# An antibody Fv against a CooT family nickel-binding protein

The binder covered a mixed surface on a CooT family nickel-binding protein from Chloroflexota: an exposed strand bearing leucines, glutamates and a lysine, the strands beside it, and a loop carrying a tyrosine. Every structure and binding effect described here was predicted by computation, not measured.

Target sequence: MCIATVYVDEAGRMERVMQDVISVESENYGILLTTILGEEKLLEGKIKDIDFLKHSVIVEKDTSNK

Starting Fv: VH: QVQLVQSGAEVKKPGSSVKVSCKASGGTSSNLLISWVRQAPGQGLEWMGWIYIGDGDTNYAQKFQGRVIITADESSNTAYMELNSLKSEDTAVYYCAKEREVISLLSGISHFYLPNIWGQGTMVTVSS VL: DIVLTQTPLSLPVSLGDQASISCRSSQSLLDSNGNTYLHWYLQKPGQSPKLLIYKVSYRYSGVPDRFSGSGSGTDFTLKISRVEAEDLGVYFCSQNYPGSPITFGAGTKLELK

Predicted structure:
Amino acid sequence: MCIATVYVDEAGRMERVMQDVISVESENYGILLTTILGEEKLLEGKIKDIDFLKHSVIVEKDTSNK
Amino acid sequence: QVQLVQSGAEVKKPGSSVKVSCKASGGTSSNLLISWVRQAPGQGLEWMGWIYIGDGDTNYAQKFQGRVIITADESSNTAYMELNSLKSEDTAVYYCAKEREVISLLSGISHFYLPNIWGQGTMVTVSS
Amino acid sequence: DIVLTQTPLSLPVSLGDQASISCRSSQSLLDSNGNTYLHWYLQKPGQSPKLLIYKVSYRYSGVPDRFSGSGSGTDFTLKISRVEAEDLGVYFCSQNYPGSPITFGAGTKLELK
Repeated sequence: MCIATVYVDEAGRMERVMQDVISVESENYGILLTTILGEEKLLEGKIKDIDFLKHSVIVEKDTSNK
Repeated sequence: QVQLVQSGAEVKKPGSSVKVSCKASGGTSSNLLISWVRQAPGQGLEWMGWIYIGDGDTNYAQKFQGRVIITADESSNTAYMELNSLKSEDTAVYYCAKEREVISLLSGISHFYLPNIWGQGTMVTVSS
Repeated sequence: DIVLTQTPLSLPVSLGDQASISCRSSQSLLDSNGNTYLHWYLQKPGQSPKLLIYKVSYRYSGVPDRFSGSGSGTDFTLKISRVEAEDLGVYFCSQNYPGSPITFGAGTKLELK
């Protein structure tokens, strides 16, 4: 089971917003994150980078016209 | 996918109490935020309070403070709403609703909660 | 408490009509983070409320694009470009501005003429 840590990149500054994430699902205005314990959070952003070796997902503000 | 199933309809006499259950299934979260909202026949929605199932932390609308008790059983992932000293005006459908946490990136990182999944409702009729 | 005033309370339509529903808040729902905490729910006859639009204009998952929301600060509008039979019911606006109790508008009943 792949467990990831999700960070937000805000102008080069990384903030950890969620740990132990096992599921990432696309939604209309962001990504739905689910932890191994079943906590769900909707993160209003887009995936910038995924590092499978470091088990990290980098998310940034979605600046596309919405 | 979380689903909320509420206990069945109740008919009560004035002055008694009612306890409505709301069981969350299809998820394993120990940190669900559940709101209770009621709707009298032909009327709008009225928020009563919320509970975090995991730690039992609650908040009550001022109108219901002192009459409503919201509790949870984490092991069964169930929230309860008990309304005391019932009056005919308490006749309503009582809903539980699960709130989703949203992390907004508009200006820095901010969080808020939003009801997104509702139980089927429980009719409580108070009549003499 | 933040009061939400909906107009009209009843909106008779024919299928295929455009519908427009207003919600006015007693105070601004815009916070310093740029979020506006105004949401729309639809309650079909005999059903529980369902989330339709959140944060003014964000369509919830599975909501058709004929539904759109707009507004700013205190004045908000829900539009349905072409009303279908499944859209009939009562529409509620709701606010959850941080630090205030959740409140709802009185509802707008969308019904056939």

Numbering runs sequentially along each chain, not by an antibody scheme. Binder residues are labelled heavy or light, and all others are the target's. At the start, heavy Glu101 and heavy Ile103 in CDR-H3 paired backbones with the target strand at Leu42 and Glu44. CDR-H1 reached Glu39, and CDR-L2 met the loop at Asn28 and Tyr29. This design served as the current lead until a candidate displaced it.

## The Glu27 side and the CDR-H2 loop

With heavy R100I + light Y60R, the predicted association with the target seemed to hold. Heavy Arg100 had formed a salt bridge with Glu27, whereas isoleucine lay against Glu40 and Leu42. Light Arg60, replacing a tyrosine that only grazed Asn28, took over the bridge and also touched Leu42. The lead stayed as it was.

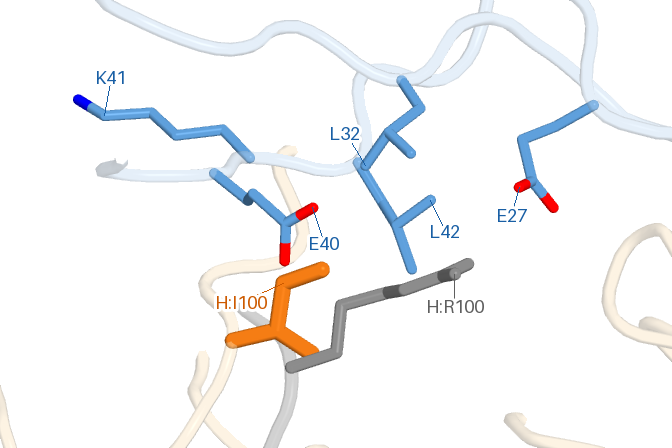
Heavy R100I near Glu27, Glu40 and Leu42, with the old side chain gray, the new one orange and target residues blue. Dashes in these pictures mark polar contacts in a single prediction; only those that persist from model to model count as bonds in the text.

The binder bearing heavy R100I alone was predicted to stick less well than the current lead. Isoleucine rested on Glu40, Lys41 and Leu42, but nothing replaced the Glu27 bridge, and light Arg59 lost its backbone hydrogen bonds to Asn28 and Tyr29. By inference, light Arg60 had offset a cost in the previous candidate.

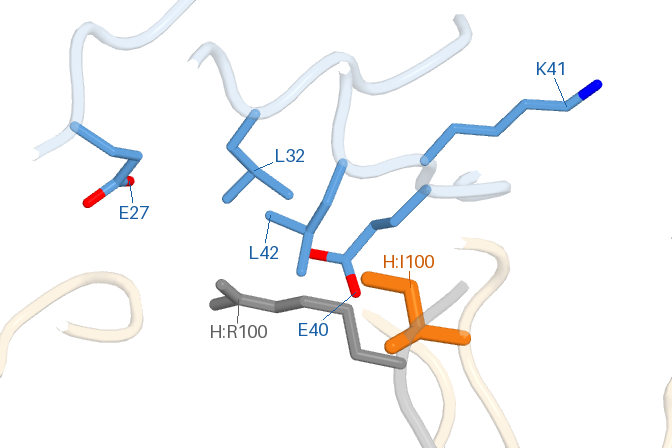
Heavy R100I with Glu27, Glu40, Lys41 and Leu42.

In predicted binding, the heavy I53L variant was essentially unchanged. Neither side chain at this CDR-H2 position kept steady contact with the target, and the substitution was set aside.

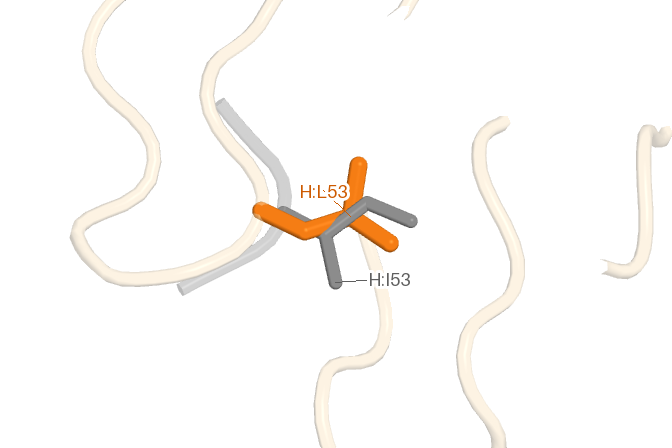
Heavy I53L, with no target residue close enough to draw.

## The Tyr29 patch and the exposed strand

Introduced together, heavy L106S + light Y54M + light K55M improved the predicted affinity, and all three were carried forward. Light Tyr54, a framework residue, had scarcely reached the target, whereas methionine settled against Tyr29 and Leu42. Light Met55 gave up lysine's salt bridge with Glu44 and also leaned on Tyr29, as did heavy Val102. Heavy Ser106 lost leucine's backbone hydrogen bond to Lys61. Flexible, nonpolar methionines plausibly suited the aromatic ring, although no substitution could be credited individually.

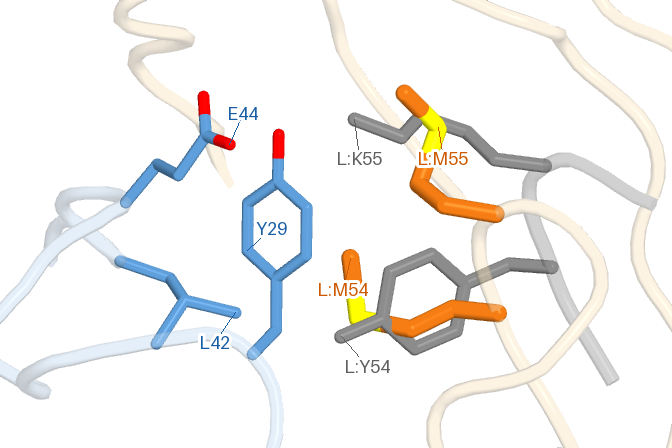
Light Y54M + light K55M with Tyr29, Leu42 and Glu44.

Heavy T28Y was expected to leave the complex about as stable as before. Threonine had brushed Leu37 and Gly38 from CDR-H1, and the larger tyrosine merely brushed Leu37. It was not kept.

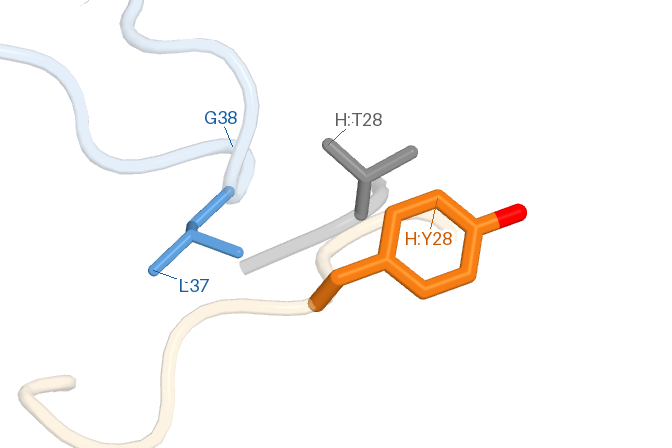
Heavy T28Y beside Leu37 and Gly38.

With heavy I103L, the modelled association again seemed to hold, and the lead remained. Leucine reproduced isoleucine's packing on Lys41 and Leu43 and its backbone hydrogen bonds with Leu42 and Glu44. Such bonds depend on main-chain placement, which a similar side chain can preserve.

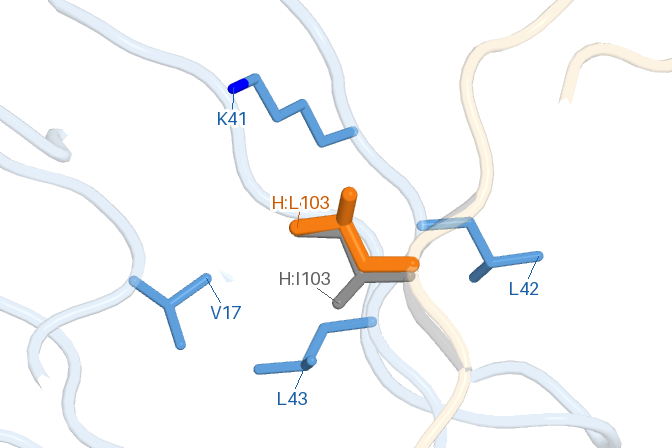
Heavy I103L with Val17, Lys41, Leu42 and Leu43.

The binder bearing heavy I103M + heavy L105E was predicted to stick less well than the current lead. Methionine maintained the contacts at position 103. Heavy Leu105, however, had nestled among Val8, Leu43, Glu44 and Lys61, and glutamate lost that packing while bringing negative charge near Glu10. That made it the likelier cause.

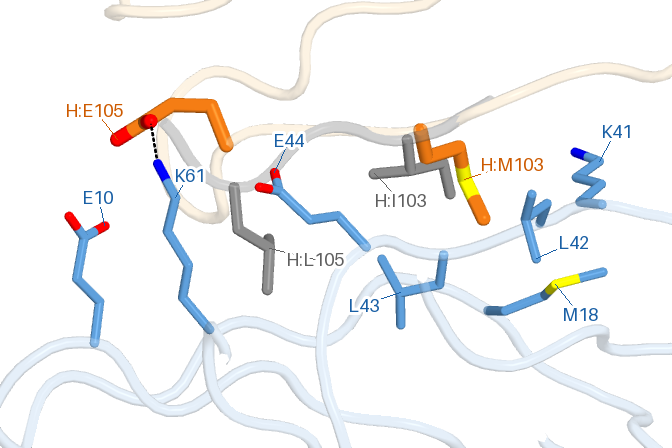
Heavy I103M + heavy L105E with Glu10, Leu43, Glu44 and Lys61.

In predicted binding, the heavy V102I + heavy S104I + light Y58E variant was severely impaired. No reliable placement emerged, so new contacts could not be read. In the lead, heavy Val102 touched Tyr29 and Leu42, heavy Ser104 hydrogen-bonded to Glu44, and light Tyr58 covered Asn28 and Tyr29. Losing the serine hydroxyl, or trading a ring for an acid near an acidic surface, could have contributed.

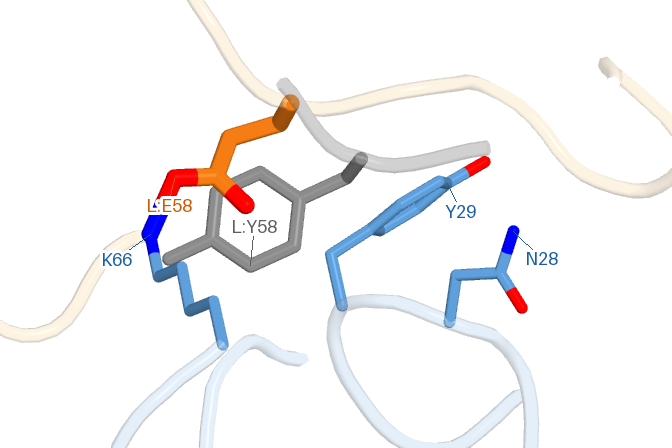
Light Y58E near Asn28, Tyr29 and Lys66.

Introduced into the lead, heavy S107E + light M54Y + light M55K compromised the predicted affinity. Heavy position 107 made no lasting contact with either side chain. The light-chain reversions recovered the Glu44 salt bridge but gave up the methionine packing, and heavy Val102 left Tyr29. This suggested that covering Tyr29 was worth more than the bridge, though the added glutamate clouded the comparison.

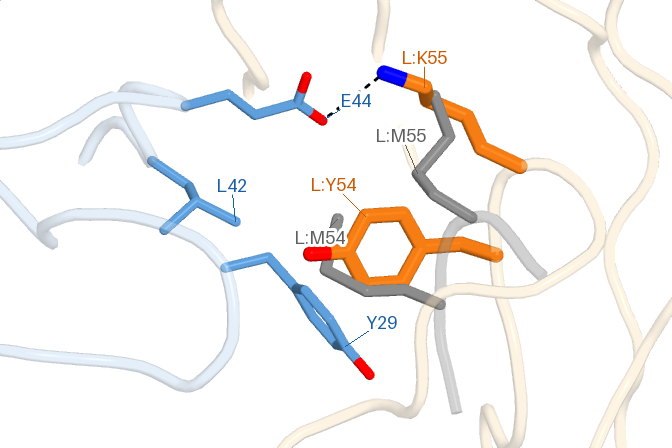
Light M54Y + light M55K with Tyr29, Leu42 and Glu44.

Heavy V102L + light L30V + light M55K was expected to weaken the complex. Heavy Leu102 kept valine's contacts with Tyr29 and Leu42, and light position 30 stayed off the target. Light Lys55 both bridged to Glu44 and touched Tyr29, while heavy Glu101 came near the like-charged Glu39. These contacts gave no clear explanation for the decline.

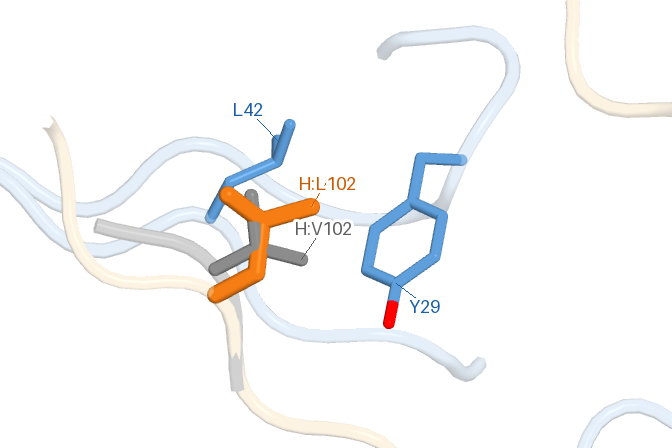
Heavy V102L beside Tyr29 and Leu42.

## Along CDR-H3 and its flanking loops

With heavy R100I, now in the lead carrying heavy Ser106 and the light-chain methionines, the predicted association seemed to improve, and the substitution was kept. Arginine's Glu27 bridge and Leu42 contact gave way to packing on Glu40. Farther along the loop, backbone hydrogen bonds formed from heavy Ser106 to Lys61 and from heavy Gly108 to Glu10. The same substitution had hurt the starting design, so its value apparently depended on how the surrounding residues seated the loop.

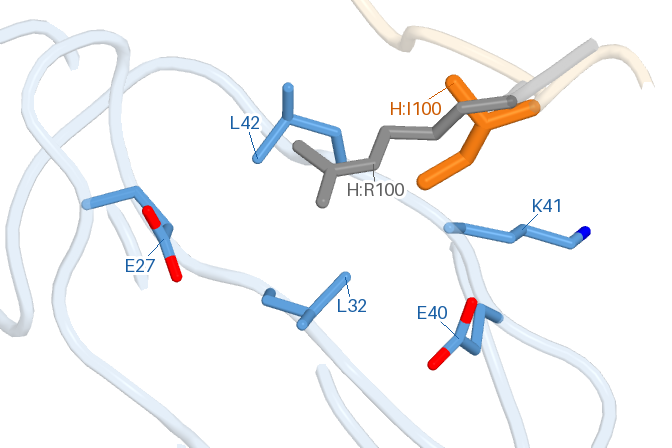
Heavy R100I with Glu27, Leu32, Glu40 and Leu42.

The binder bearing heavy L105F + light Y58N was predicted to stick far less well than the current lead. Phenylalanine retained leucine's contacts and extended to Glu60 and Lys61, while asparagine kept Tyr29 but lost Asn28. Heavy Ser104 lost its hydrogen bond to Glu44, heavy Gly108 its bond to Glu10, and light Met55 its hold on Tyr29. Either added bulk or the missing tyrosine ring may have shifted the fit.

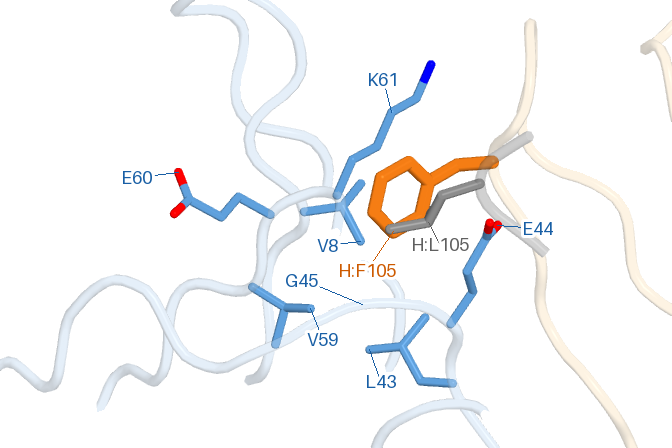
Heavy L105F with Val8, Leu43, Glu44, Glu60 and Lys61.

In predicted binding, the heavy L33V + light M55K variant was impaired. Heavy position 33 had no stable target contact either way. Lysine touched Tyr29, hydrogen-bonded to it and bridged to Glu44, but heavy Leu105 left Leu43 and heavy Gly108 lost its bond to Glu10. Every return to lysine had fared worse, though never in isolation. One possible reason is that a charge pays a price for shedding water that its new bonds do not repay.

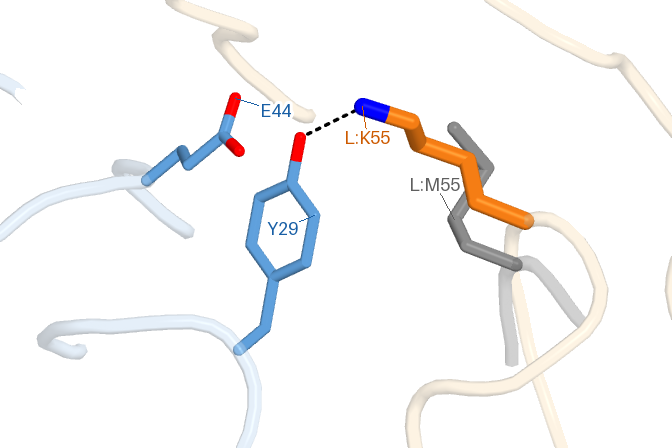
Light M55K with Tyr29 and Glu44.

Introduced together, heavy S29R + light Y58R + light R59P sharply reduced the predicted affinity. Heavy Arg29 preserved serine's backbone pairing with Leu37. Light Arg58 abandoned Asn28 and Tyr29 for a salt bridge with Glu44, and proline, which has no backbone NH, lost the hydrogen bond to Asn28. Heavy Val102 and light Met55 also came off Tyr29, so uncovering that ring was a plausible cause.

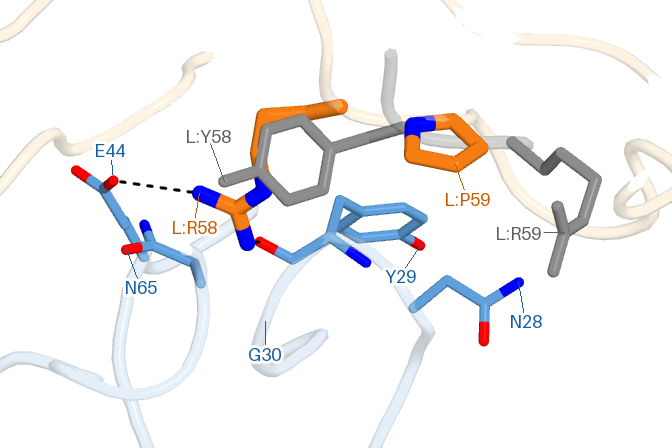
Light Y58R + light R59P with Asn28, Tyr29 and Glu44.

Heavy I103F + heavy S104V + heavy I109D was expected to weaken the complex greatly, and it yielded no dependable bound structure. The candidate enlarged the side chain lying on Lys41 and Leu43, removed the hydroxyl serving Glu44, and put an acid where heavy Ile109 had rested on Val8 and Glu15. Crowding, a lost hydrogen bond and repulsion were all possible.

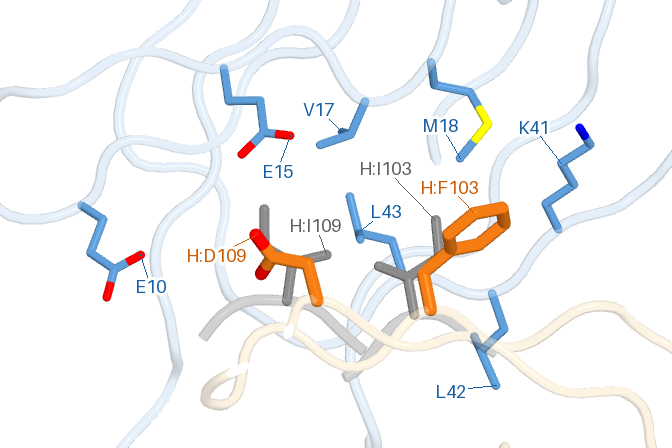
Heavy I103F + heavy I109D with Glu15, Val17, Lys41 and Leu43.

## The margins of the interface

With heavy I100F, the predicted association seemed to deteriorate markedly. Phenylalanine lay on Leu42 instead of Glu40, and light Met55 lost Tyr29. This single substitution suggested that a rigid ring fitted poorly here and disturbed neighbouring packing.

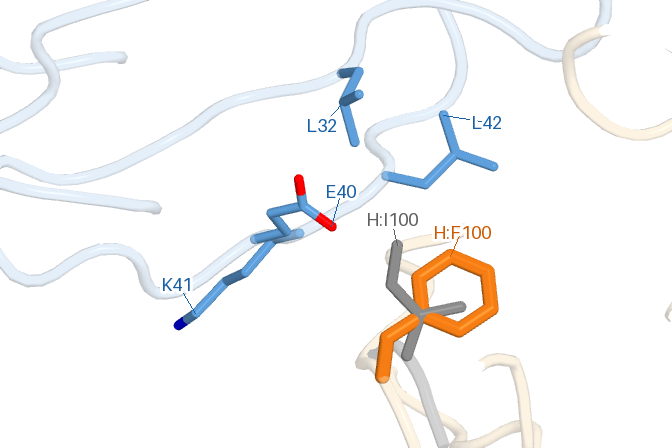
Heavy I100F with Leu32, Glu40, Lys41 and Leu42.

The binder bearing heavy I109Q + light R59Y was predicted to stick far less well than the current lead, with no trustworthy placement. Glutamine made the side chain facing Val8 and Glu15 polar, while tyrosine replaced the arginine that had made a backbone hydrogen bond to Asn28. Their effects could not be separated.

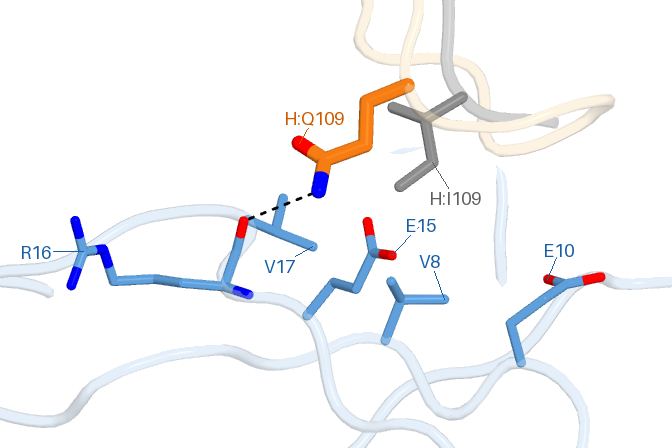
Heavy I109Q with Val8, Glu10, Glu15 and Val17.

In predicted binding, the heavy I53L + light Y60R variant was improved, and it became the lead. Light Arg60 exchanged tyrosine's glancing contact with Asn28 for a salt bridge with Glu27, unpaired since heavy Arg100 was removed. Heavy Ser29 gained packing on Leu37 and heavy Asn31 engaged Glu39, although heavy Gly108 lost its bond to Glu10. Heavy Leu53 remained off the target and had been neutral earlier, making the arginine the likelier contributor.

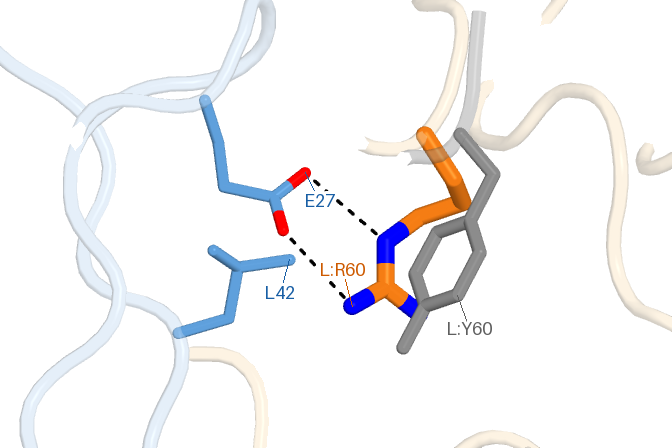
Light Y60R with Glu27 and Leu42.

## What this target wants from a binder

That candidate was the best overall, with a confidently modelled interface and far better predicted binding than the start. It carried heavy I53L + R100I + L106S and light Y54M + K55M + Y60R.

Final Fv: VH: QVQLVQSGAEVKKPGSSVKVSCKASGGTSSNLLISWVRQAPGQGLEWMGWIYLGDGDTNYAQKFQGRVIITADESSNTAYMELNSLKSEDTAVYYCAKEIEVISLSSGISHFYLPNIWGQGTMVTVSS VL: DIVLTQTPLSLPVSLGDQASISCRSSQSLLDSNGNTYLHWYLQKPGQSPKLLIMMVSYRRSGVPDRFSGSGSGTDFTLKISRVEAEDLGVYFCSQNYPGSPITFGAGTKLELK

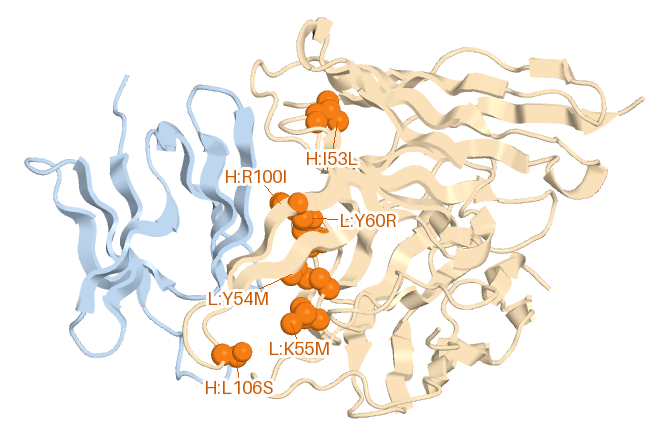
The whole final complex, with the target pale blue, the binder pale orange and side chains that differ from the start as orange spheres.

The predictions favored a CDR-H3 paired along the backbone of Leu42 and Glu44, with heavy Glu101 bridging to Lys41 and heavy Ser104 offering Glu44 a hydroxyl. They favored aliphatic side chains around it: isoleucine or leucine at heavy 103 over Lys41 and Leu43, and heavy Leu105 and heavy Ile109 against Val8.

They also favored surrounding Tyr29 with heavy Val102, light Met54, light Met55 and light Tyr58. Glu27 was best served by light Arg60, with isoleucine at heavy 100 once the earlier substitutions were present. Heavy Ser29 and heavy Asn31 held the margin at Leu37 and Glu39.

Phenylalanine at heavy 100 was clearly disfavored. On the weaker evidence of combined substitutions, the predictions also argued against rings at heavy 103 or 105, acidic or polar residues at heavy 105 or 109, lysine at light 55, and replacing heavy Ser104, light Tyr58 or light Arg59.